# Reading a Binding Site One Substitution at a Time

An exposed phenylalanine is the landmark of this site. It sits on a helix of the target, with a leucine beside it and a glycine and an aspartate in the loop just before. A large nonpolar ring open to water is something a binder can cover, and much of what follows concerns how to cover it and what to place around it.

The target is a DUF1398 domain-containing protein from Bacteroidota. The binder is a small helical protein. Structures and outcomes alike are computed here; nothing has been measured at the bench.

Target sequence: MFTIQHMKAAHAKVKSGADFPAYVKEIKQLGLIHYDFMVKDGRTVYHGVNGYEVSSAPIYPEQAISGKASSAALKQIIAEHQQGKSDFLAFCRLVAEAGVEKWVVNTEAMVCSYYDLSGNSMVAEPIPGNVC

Starting binder sequence: MSEEKRAGKEEFRNLRRRAREVGGREVLQEMYDLFKRYIKDPIILDYMEREFEEVLREIEEVGEDDEEEEEELLEDLDILLSEAYNLLYNIYF

The two are predicted to dock like this:
Amino acid sequence: MFTIQHMKAAHAKVKSGADFPAYVKEIKQLGLIHYDFMVKDGRTVYHGVNGYEVSSAPIYPEQAISGKASSAALKQIIAEHQQGKSDFLAFCRLVAEAGVEKWVVNTEAMVCSYYDLSGNSMVAEPIPGNVC
Amino acid sequence: MSEEKRAGKEEFRNLRRRAREVGGREVLQEMYDLFKRYIKDPIILDYMEREFEEVLREIEEVGEDDEEEEEELLEDLDILLSEAYNLLYNIYF
Repeated sequence: MFTIQHMKAAHAKVKSGADFPAYVKEIKQLGLIHYDFMVKDGRTVYHGVNGYEVSSAPIYPEQAISGKASSAALKQIIAEHQQGKSDFLAFCRLVAEAGVEKWVVNTEAMVCSYYDLSGNSMVAEPIPGNVC
Repeated sequence: MSEEKRAGKEEFRNLRRRAREVGGREVLQEMYDLFKRYIKDPIILDYMEREFEEVLREIEEVGEDDEEEEEELLEDLDILLSEAYNLLYNIYF
């Protein structure tokens, strides 16, 4: 059964964003079904088979998640982040204001999906299928 | 990309390589200095310092003659350096 250290060791091999699809395939091979980044405090929850899960430490103090989800605001926030217009903590604050409770990387589907407090999908983006 | 951002990315990568060449214990001070130099946000710095302190506690429990424990230390430090790099410079989580 995988550990937090296994997940972090796999992520440590990512040298640039272009390495992300290979990372997702590696953690799938370690038995990870999906991981959830929890916007409230920045912890990551890693989910395996049979209900197995382990959680990393929070990165930042708890922040409120807006109850008024906006997919349009979220799309803009993601686009601007990908253009380098926000750093990671700013991105987390902005998505919290847009109503994102978590984003989920699914290793089977190769999709990153953003969810509101009610569990509704706000945005789903494919993860590129191949590396180099 | 700014010159500071380019320099920071290179220094993190160089320290990860250097740690593998000389051993994890040999780069502890350099790692602390690197975090202080490039991690400007106090929230991120506090997080990374807490993670680093946990590794330092584990070092005190490991004998210097234990090669298996030295390899575990090196992996832990490599993970910390990668984590700081990703929080500062990467957009994929």

The landmark is the target's Phe88, next to Leu89. Nearby lie a helix carrying Gln5, Lys8, Ala9, His11 and Ala12, a loop from Val14 to Ser16, and a second loop from Ala57 to Pro61.

The starting binder meets this surface mainly with helices 3 and 4. On helix 3, Ile43 and Ile44 pack against Leu89, Tyr47 covers Pro58 and Ile59, and Glu51 forms a salt bridge with Lys8. On helix 4, Asp76 hydrogen-bonds with Gln5, Ile79 lies on Lys8 and Ala9, Ser82 rests on Ala12, Glu83 also pairs with Lys8, and Leu87 packs on Phe88. Arg16, on helix 1, hydrogen-bonds to the backbone of Ala12. The C-terminal tail adds Ile91, Tyr92 and Phe93.

Each round tests one or more substitutions on the working design, meaning the best one so far. Before reading on in each round, try to guess the result from the chemistry.

## Round 1: Asn86His and Ile91Pro

The substitutions are Asn86His, near the end of helix 4, and Ile91Pro, in the tail. Predicted binding is essentially unchanged, so the working design stays as it is.

Asn86 hydrogen-bonds with the target's His11 and packs on it. His86 keeps both contacts, spreads onto Ala12 and Val14, and adds a hydrogen bond to the backbone of Val14. Ile91 packs on His81 and Gln82; Pro91 stays on His81, exchanges Gln82 for Phe88, and gains a hydrogen bond from its own backbone to His81. The larger, aromatic histidine plausibly explains the wider reach at position 86, yet the added contacts bring no predicted gain.

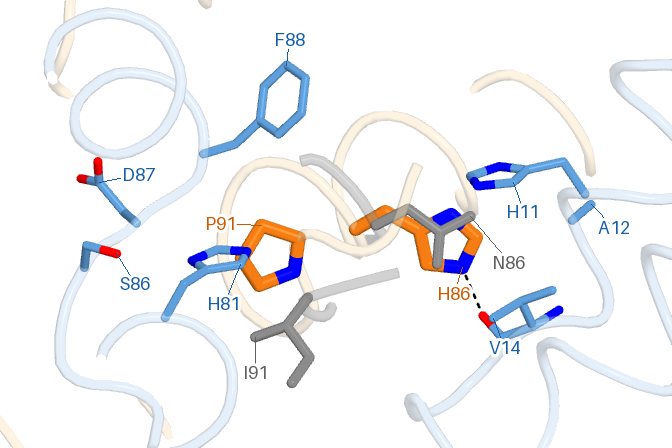
Asn86His and Ile91Pro, with the old side chains in gray, the new ones in orange and target residues including His11, Val14, His81 and Phe88 in blue. Here and below, any dashes link polar atoms that lie close in one sampled model; the text counts only contacts that most of the models share.

## Round 2: Ile43Met

The substitution is Ile43Met, on helix 3. By the model, this variant is far less likely to bind, and the working design keeps Ile43.

Ile43 packs on three target residues, Tyr60, Pro61 and Leu89. Met43 holds on to Pro61 alone. Both side chains are nonpolar, so polarity is not the issue; the likelier cause is shape, with the flexible, unbranched methionine filling this patch less well than the compact isoleucine.

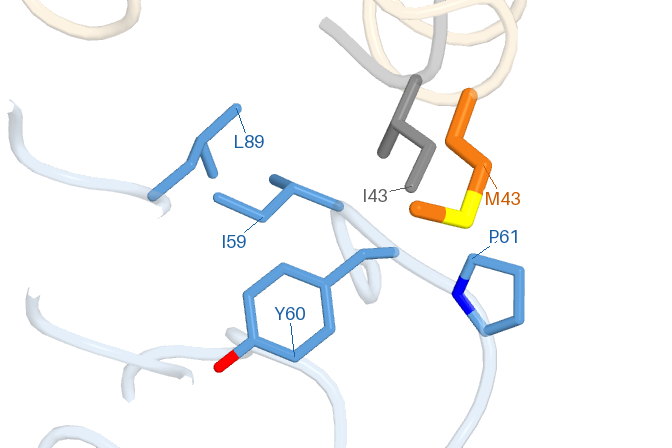
Ile43Met beside the target's Ile59, Tyr60, Pro61 and Leu89.

## Round 3: Asp41Gly, Ser82Arg, Leu87Phe and Asn90Gln

The substitutions are Asp41Gly, in the loop before helix 3; Ser82Arg and Leu87Phe, on helix 4; and Asn90Gln, in the tail. Predicted binding is much weaker, and none of them is kept.

In the working design, Asp41 packs on Leu89, Ser82 on Ala12 and Leu87 on Phe88, while Asn90 only grazes Val14. With all four changes in place, the model cannot settle on how the binder sits, so there are no new contacts to compare. Ser82Arg is a reasonable suspect, since it sets a long, charged side chain where a small one faces a small alanine, but the round cannot separate the four.

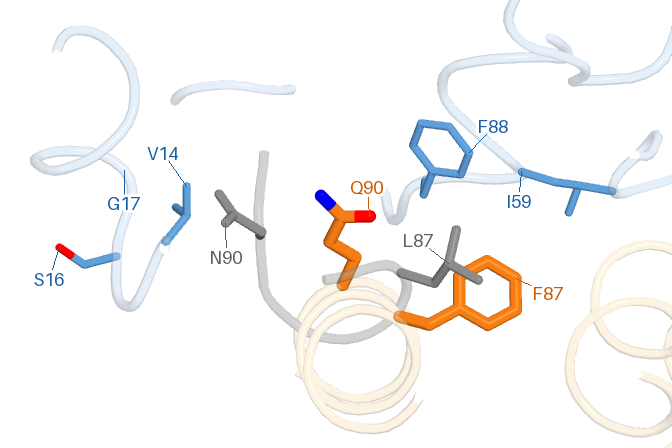
Leu87Phe and Asn90Gln, with the variant laid onto the earlier design's position, near the target's Val14, Ile59 and Phe88.

## Round 4: Arg16Val, Glu51Lys, Ile79Gly and Asn86Pro

The substitutions are Arg16Val on helix 1, Glu51Lys on helix 3, and Ile79Gly and Asn86Pro on helix 4. The model rates this variant far less likely to bind, so the working design is unchanged.

Each position has a job beforehand: Arg16 bonds to the backbone of Ala12, Glu51 pairs with Lys8, Ile79 covers Lys8 and Ala9, and Asn86 engages His11. Afterwards the binder has no reliable predicted placement. Glu51Lys probably contributes, because it turns an attraction to Lys8 into a meeting of two positive charges. How much each change costs remains unknown.

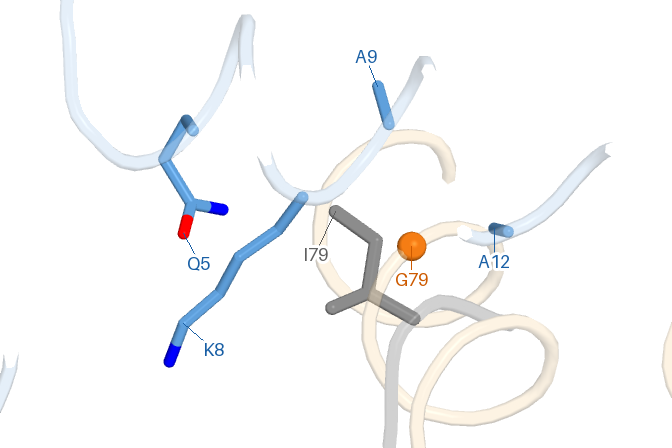
Ile79Gly, with the variant laid onto the earlier design's position, near the target's Gln5, Lys8, Ala9 and Ala12.

## Round 5: Glu51Ala, Asp76Ser, Leu87Ala and Ile91Thr

The substitutions are Glu51Ala on helix 3, Asp76Ser and Leu87Ala on helix 4, and Ile91Thr in the tail. A large drop in predicted binding follows, and the working design stands.

Glu51 loses the charge that pairs with Lys8. Asp76, which hydrogen-bonds with Gln5, becomes a smaller, neutral serine. Leu87 shrinks away from Phe88, and Ile91, which packs on His81 and Gln82, becomes more polar. The model gives no dependable arrangement for the result. Leu87Ala may matter here, since alanine offers much less nonpolar surface to Phe88, though all four changes arrive together.

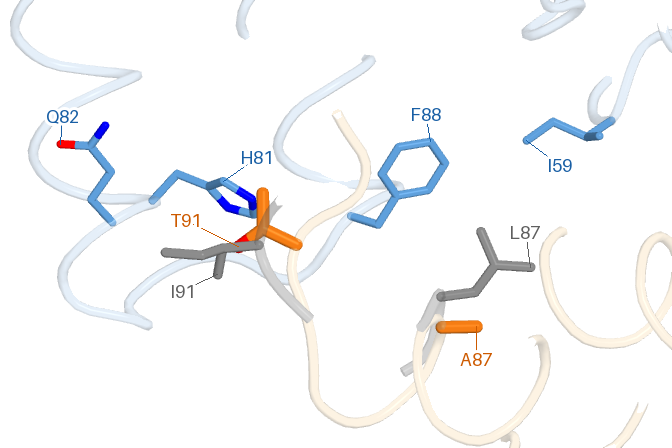
Leu87Ala and Ile91Thr near the target's Ile59, His81, Gln82 and Phe88.

## Round 6: Ile44Leu, Asn86His, Leu87Met and Ile91Pro

The substitutions are Ile44Leu on helix 3, Asn86His and Leu87Met on helix 4, and Ile91Pro in the tail. Predicted binding is stronger, and all four are carried forward into a new working design.

Met87 packs on Ile59 as well as Phe88, and its backbone hydrogen-bonds with that of Phe88. His86 packs on His11 and Val14 and bonds to the backbone of Val14, while Pro91 adds a backbone hydrogen bond to His81. There are costs: Leu44 only grazes Leu89, and Tyr47 no longer packs on Pro58. Asn86His and Ile91Pro alone left the prediction level in the first round, so the gain seems to need Ile44Leu, Leu87Met or both. Methionine's longer side chain may help it span Ile59 and Phe88.

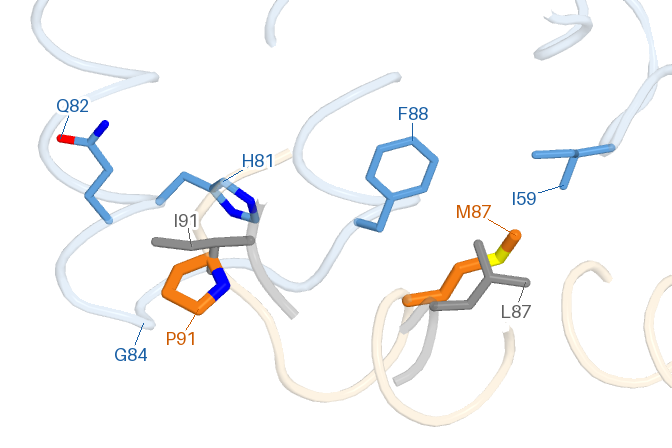
Leu87Met and Ile91Pro near the target's Ile59, His81, Gln82 and Phe88.

## Round 7: Tyr47Arg, Glu75Ser, Ile79Leu and Phe93Tyr

The substitutions are Tyr47Arg on helix 3, Glu75Ser and Ile79Leu on helix 4, and Phe93Tyr in the tail. This variant is far less likely to bind, by the model, and the working design does not change.

Tyr47 packs on Ile59, Ile79 on Gln5, Lys8 and Ala9, and Phe93 on Phe20; Glu75 has only a fleeting contact with Ala9. The prediction for the altered binder is too uncertain to show what replaces them. Tyr47Arg may be harmful because it puts a positive charge against nonpolar Ile59, but the blame cannot be assigned.

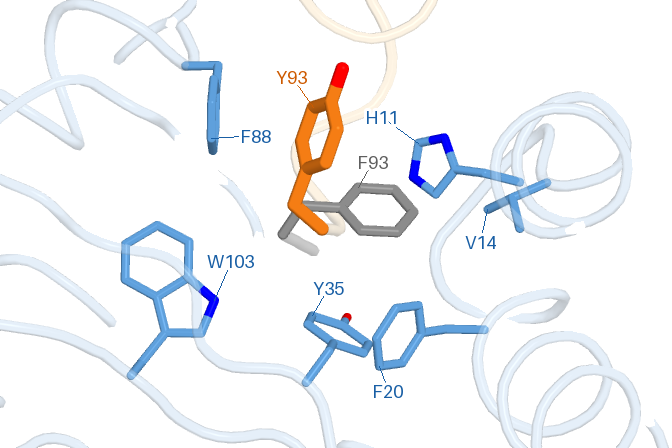
Phe93Tyr near the target's His11, Phe20, Tyr35 and Trp103.

## Round 8: Glu10Arg and Ser82Ala

The substitutions are Glu10Arg, on helix 1, and Ser82Ala, on helix 4. The model now favors binding more than before, and both changes join the working design.

Position 10 has no steady contact with the target in either version. At position 82, serine and alanine both pack on Ala12. Alanine is small and nonpolar, like the residue it faces, which may make it the more comfortable neighbor. Still, the contacts barely change, and the pair was not split, so Glu10Arg could have a share in the gain.

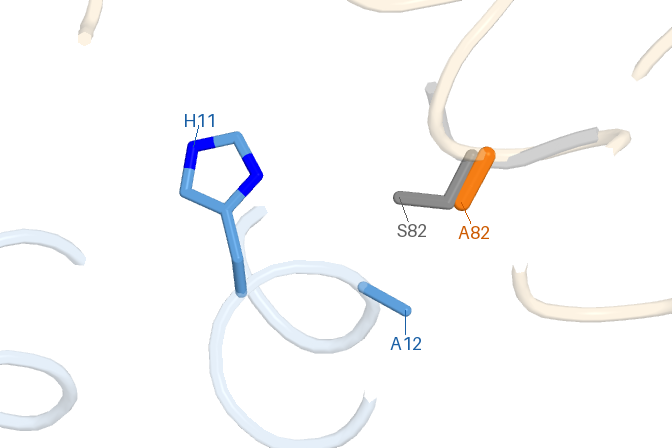
Ser82Ala near the target's His11 and Ala12.

## Round 9: Ile79Met

The substitution is Ile79Met, on helix 4. Predicted binding is weaker, so Ile79 stays in the working design.

The contacts do not explain this. Ile79 packs on Lys8 and Ala9; Met79 covers both and reaches Gln5 too. Elsewhere, Asn90 even picks up a hydrogen bond to the backbone of Val14. The lesson is a useful caution: a longer list of contacts is not the same as a better predicted interface.

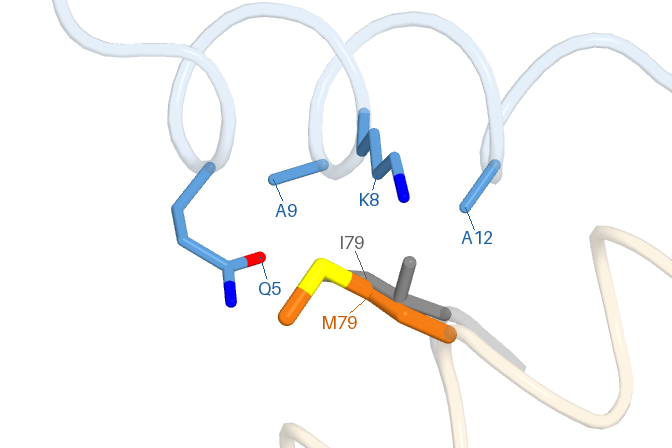
Ile79Met near the target's Gln5, Lys8, Ala9 and Ala12.

## Round 10: Ile59Ala

The substitution is Ile59Ala, on the binder's helix 3 (not to be confused with the target's Ile59). The prediction holds level, and the working design keeps its isoleucine.

Neither side chain has a steady contact with the target, which fits the flat result. Leu44 now packs on Leu89, and Ile79 touches Gln5, but these shifts occur away from the substitution and bring no predicted benefit.

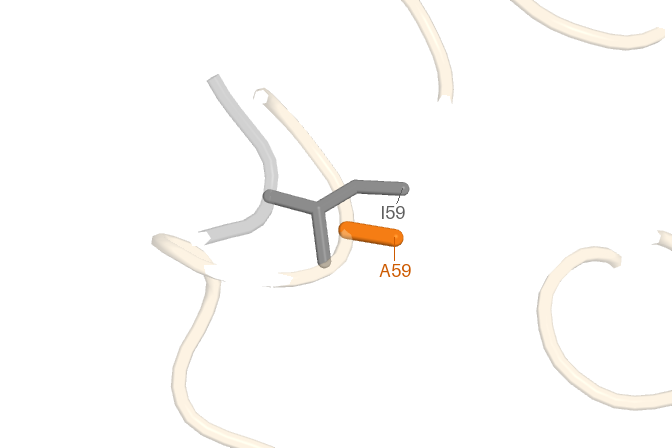
Ile59Ala on the binder, with no target residue close enough to be drawn.

## Round 11: Met31Thr

The substitution is Met31Thr, on helix 2. By the model, binding is neither more nor less likely, and the working design is retained.

Position 31 lies away from the interface, with no steady target contact before or after. Threonine is smaller and more polar, but it has no target surface on which to show the difference. Leu44 again packs on Leu89, without a change in the outcome.

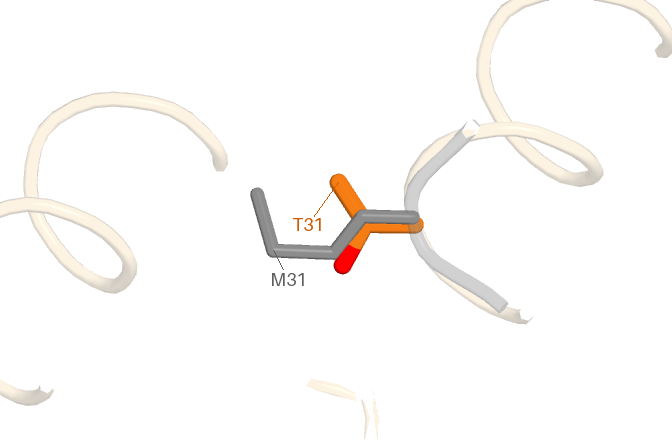
Met31Thr on the binder, with no target residue close enough to be drawn.

## Round 12: Lys5Glu and Ile59Ala

The substitutions are Lys5Glu, on helix 1, and Ile59Ala, on helix 3. Predicted binding stays about where it was, and neither is carried forward.

Lys5 makes only a light contact with the target's Gly84, and Glu5 makes none that lasts. Reversing the charge probably matters little because glycine has no side chain to answer it. Position 59 is again out of contact.

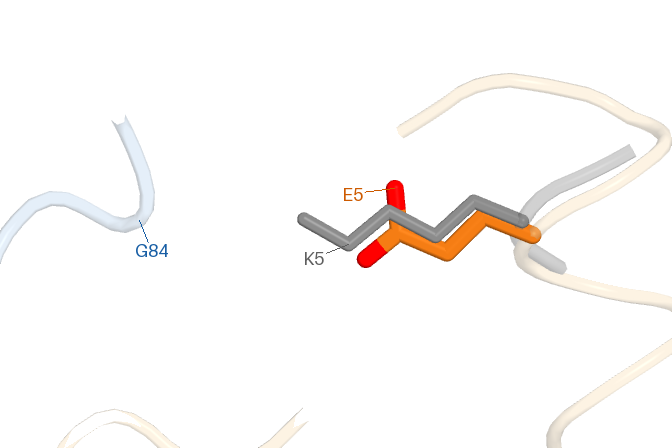
Lys5Glu near the target's Gly84.

## Round 13: Arg50Tyr, Ile79Glu, Asn90Ile and Pro91Asn

The substitutions are Arg50Tyr on helix 3, Ile79Glu on helix 4, and Asn90Ile and Pro91Asn in the tail. Predicted binding falls sharply, and the working design remains in place.

Arg50 and Asn90 touch the target only lightly. Ile79 packs on Lys8 and Ala9, while Pro91 packs on His81 and Gln82 and bonds to His81 through its backbone. No trustworthy arrangement emerges for the variant. Ile79Glu is a plausible source of trouble, as it gives up nonpolar surface beside Ala9, but it is only one change among four.

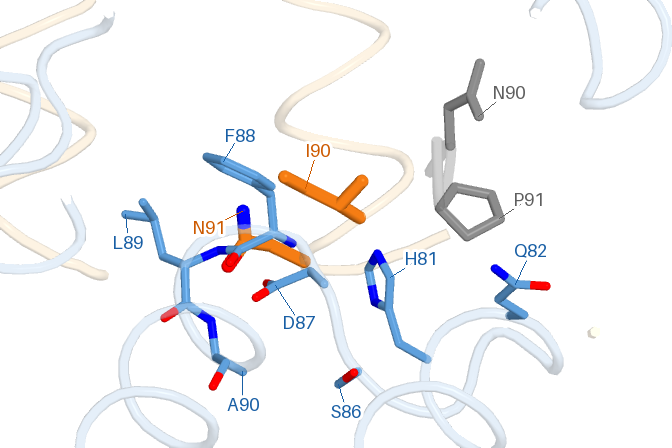
Asn90Ile and Pro91Asn, with the variant laid onto the earlier design's position, near the target's His81, Gln82 and Phe88.

## Round 14: Arg16Gln, Tyr47Glu, Met87Phe and Pro91Leu

The substitutions are Arg16Gln on helix 1, Tyr47Glu on helix 3, Met87Phe on helix 4 and Pro91Leu in the tail. The model considers binding far less likely, and all four are set aside.

Arg16 bonds to the backbone of Ala12, Tyr47 packs on Ile59, Met87 bridges Ile59 and Phe88, and Pro91 holds His81 and Gln82. The variant's placement is left unresolved. Tyr47Glu probably hurts, since it sets a charge against nonpolar Ile59, just as Tyr47Arg did with the opposite sign. Neither was tested alone.

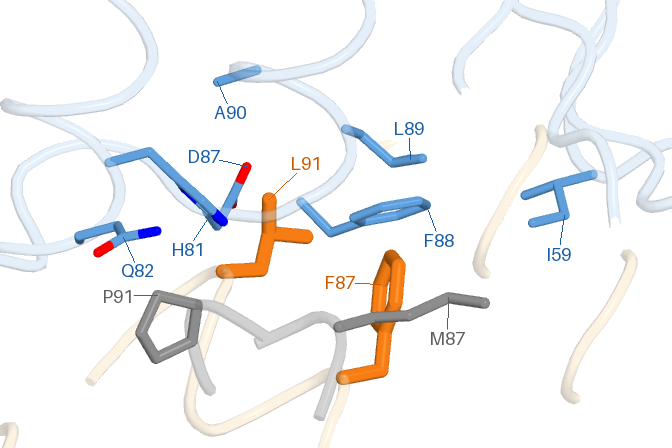
Met87Phe and Pro91Leu, with the variant laid onto the earlier design's position, near the target's Ile59, His81 and Phe88.

## Round 15: Asp41Lys, Leu44Met, Glu83Asp and Tyr92Gln

The substitutions are Asp41Lys in the loop before helix 3, Leu44Met on helix 3, Glu83Asp on helix 4 and Tyr92Gln in the tail. Predicted binding is much weaker, and the working design carries on unaltered.

Asp41 forms a salt bridge with the target's Arg93, and Glu83 forms one with Lys8. Leu44 skims Leu89. Tyr92 packs on Ser16, Gly17 and Phe20, with a backbone hydrogen bond to His11. After the changes, the model finds no convincing way to dock the binder. Asp41Lys likely counts against it, because lysine would face Arg93 with a like charge; the other three may count as well.

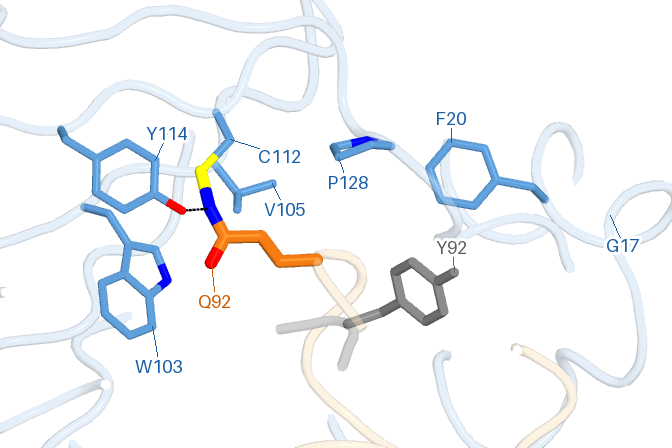
Tyr92Gln near the target's Gly17, Phe20 and Trp103.

## Round 16: Asn90Gly

The substitution is Asn90Gly, in the tail. The variant is more likely to bind, by the model, and Gly90 enters the working design.

Asn90 brushes Val14, Lys15 and His81; Gly90 has no steady contact at all. Its neighbors change instead. Pro91 leaves His81 and Gln82, giving up its backbone hydrogen bond, and packs on Val14 and Ser16, while Tyr92 packs on Phe88. Glycine is small and flexible, which may let the tail settle into this other arrangement. As a single substitution, this one can take the credit for the predicted gain.

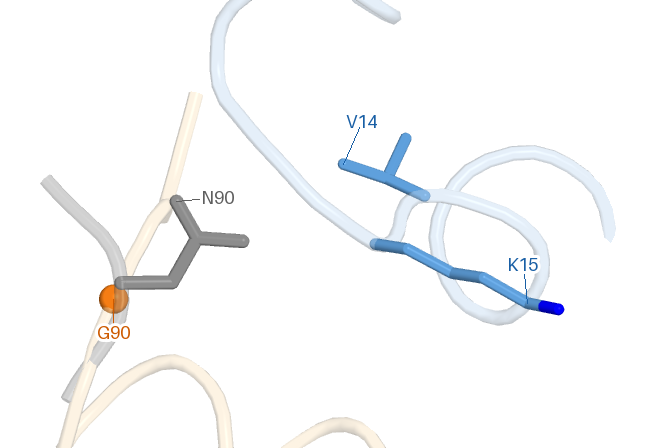
Asn90Gly near the target's Val14 and Lys15.

## Round 17: Ala82Phe

The substitution is Ala82Phe, on helix 4. Predicted binding is weaker, and the working design keeps Ala82.

Phe82 packs on His11 as well as Ala12, so the position itself gains contact. Its surroundings lose more: His86 drops its hydrogen bond to the backbone of Val14, and Pro91 comes away from Val14 and Ser16. A bulky ring where alanine fits probably disturbs these neighbors.

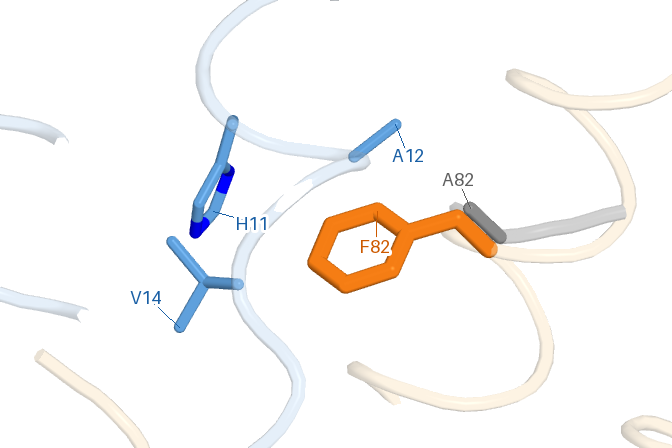
Ala82Phe near the target's His11, Ala12 and Val14.

## Round 18: Glu26Pro, Leu44Ile, Met87Leu and Tyr92Pro

The substitutions are Glu26Pro on helix 2, Leu44Ile on helix 3, Met87Leu on helix 4 and Tyr92Pro in the tail. The model predicts weaker binding, and none of the four is adopted.

Ile44 packs on Leu89 more firmly than Leu44 does, but other contacts shrink. Leu87 stays on Phe88 while losing Ile59 and the backbone hydrogen bond. Pro92 scarcely meets His11 and Phe20, where Tyr92 packed on His11 and Phe88, and Phe93 lets go of Tyr23. Losing the tyrosine's ring is a likely part of the cost. Glu26 is out of contact either way, though a proline within a helix could still disturb the fold.

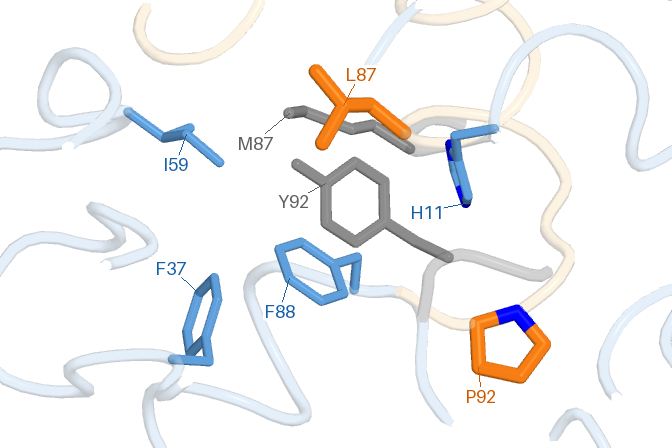
Met87Leu and Tyr92Pro near the target's His11, Ile59 and Phe88.

## The final design

The best design overall is the one that emerges from round 16. It differs from the start by Glu10Arg, Ile44Leu, Ser82Ala, Asn86His, Leu87Met, Asn90Gly and Ile91Pro. Its predicted binding is far stronger than that of the starting design, and the model is confident of its interface.

Final binder sequence: MSEEKRAGKREFRNLRRRAREVGGREVLQEMYDLFKRYIKDPILLDYMEREFEEVLREIEEVGEDDEEEEEELLEDLDILLAEAYHMLYGPYF

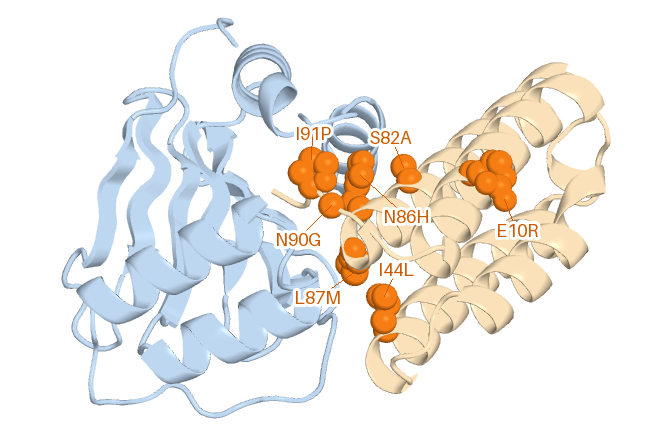
The whole final complex, with the target in pale blue, the binder in pale orange and the side chains that differ from the start as orange spheres.

## What this target wants from a binder

**Cover** the nonpolar ground around Phe88 and Leu89. The predictions favor isoleucine at 43, where methionine alone costs a great deal. At 87 they favor methionine, which reaches both Ile59 and Phe88; leucine, phenylalanine and alanine each appear in weaker variants, but always in company. Tyrosine at 47 suits Ile59 and Pro58, and charged replacements there look risky.

Keep position 82 small. Alanine faces Ala12 well, and phenylalanine alone weakens the prediction. Keep isoleucine at 79, even though the contacts do not show why methionine is worse.

Match the charges. Glu51 and Glu83 face Lys8, so acidic side chains suit both places, and a positive charge there is best avoided. Arg16, bonding to the backbone of Ala12, and Asp76, bonding with Gln5, are sensible to retain, though their replacements were tested only in groups.

Let the tail fold over the target. Histidine at 86 can engage His11 and the backbone of Val14, glycine at 90 is favored on its own evidence, and proline at 91 works beside it. Aromatic residues at 92 and 93 cover His11, Phe20, Tyr23 and Phe88; replacing Tyr92 accompanies weaker predictions, without proof that it is the cause.

Finally, spend little effort on positions 31 and 59, where changes leave the prediction flat, and do not judge a substitution by its contacts alone.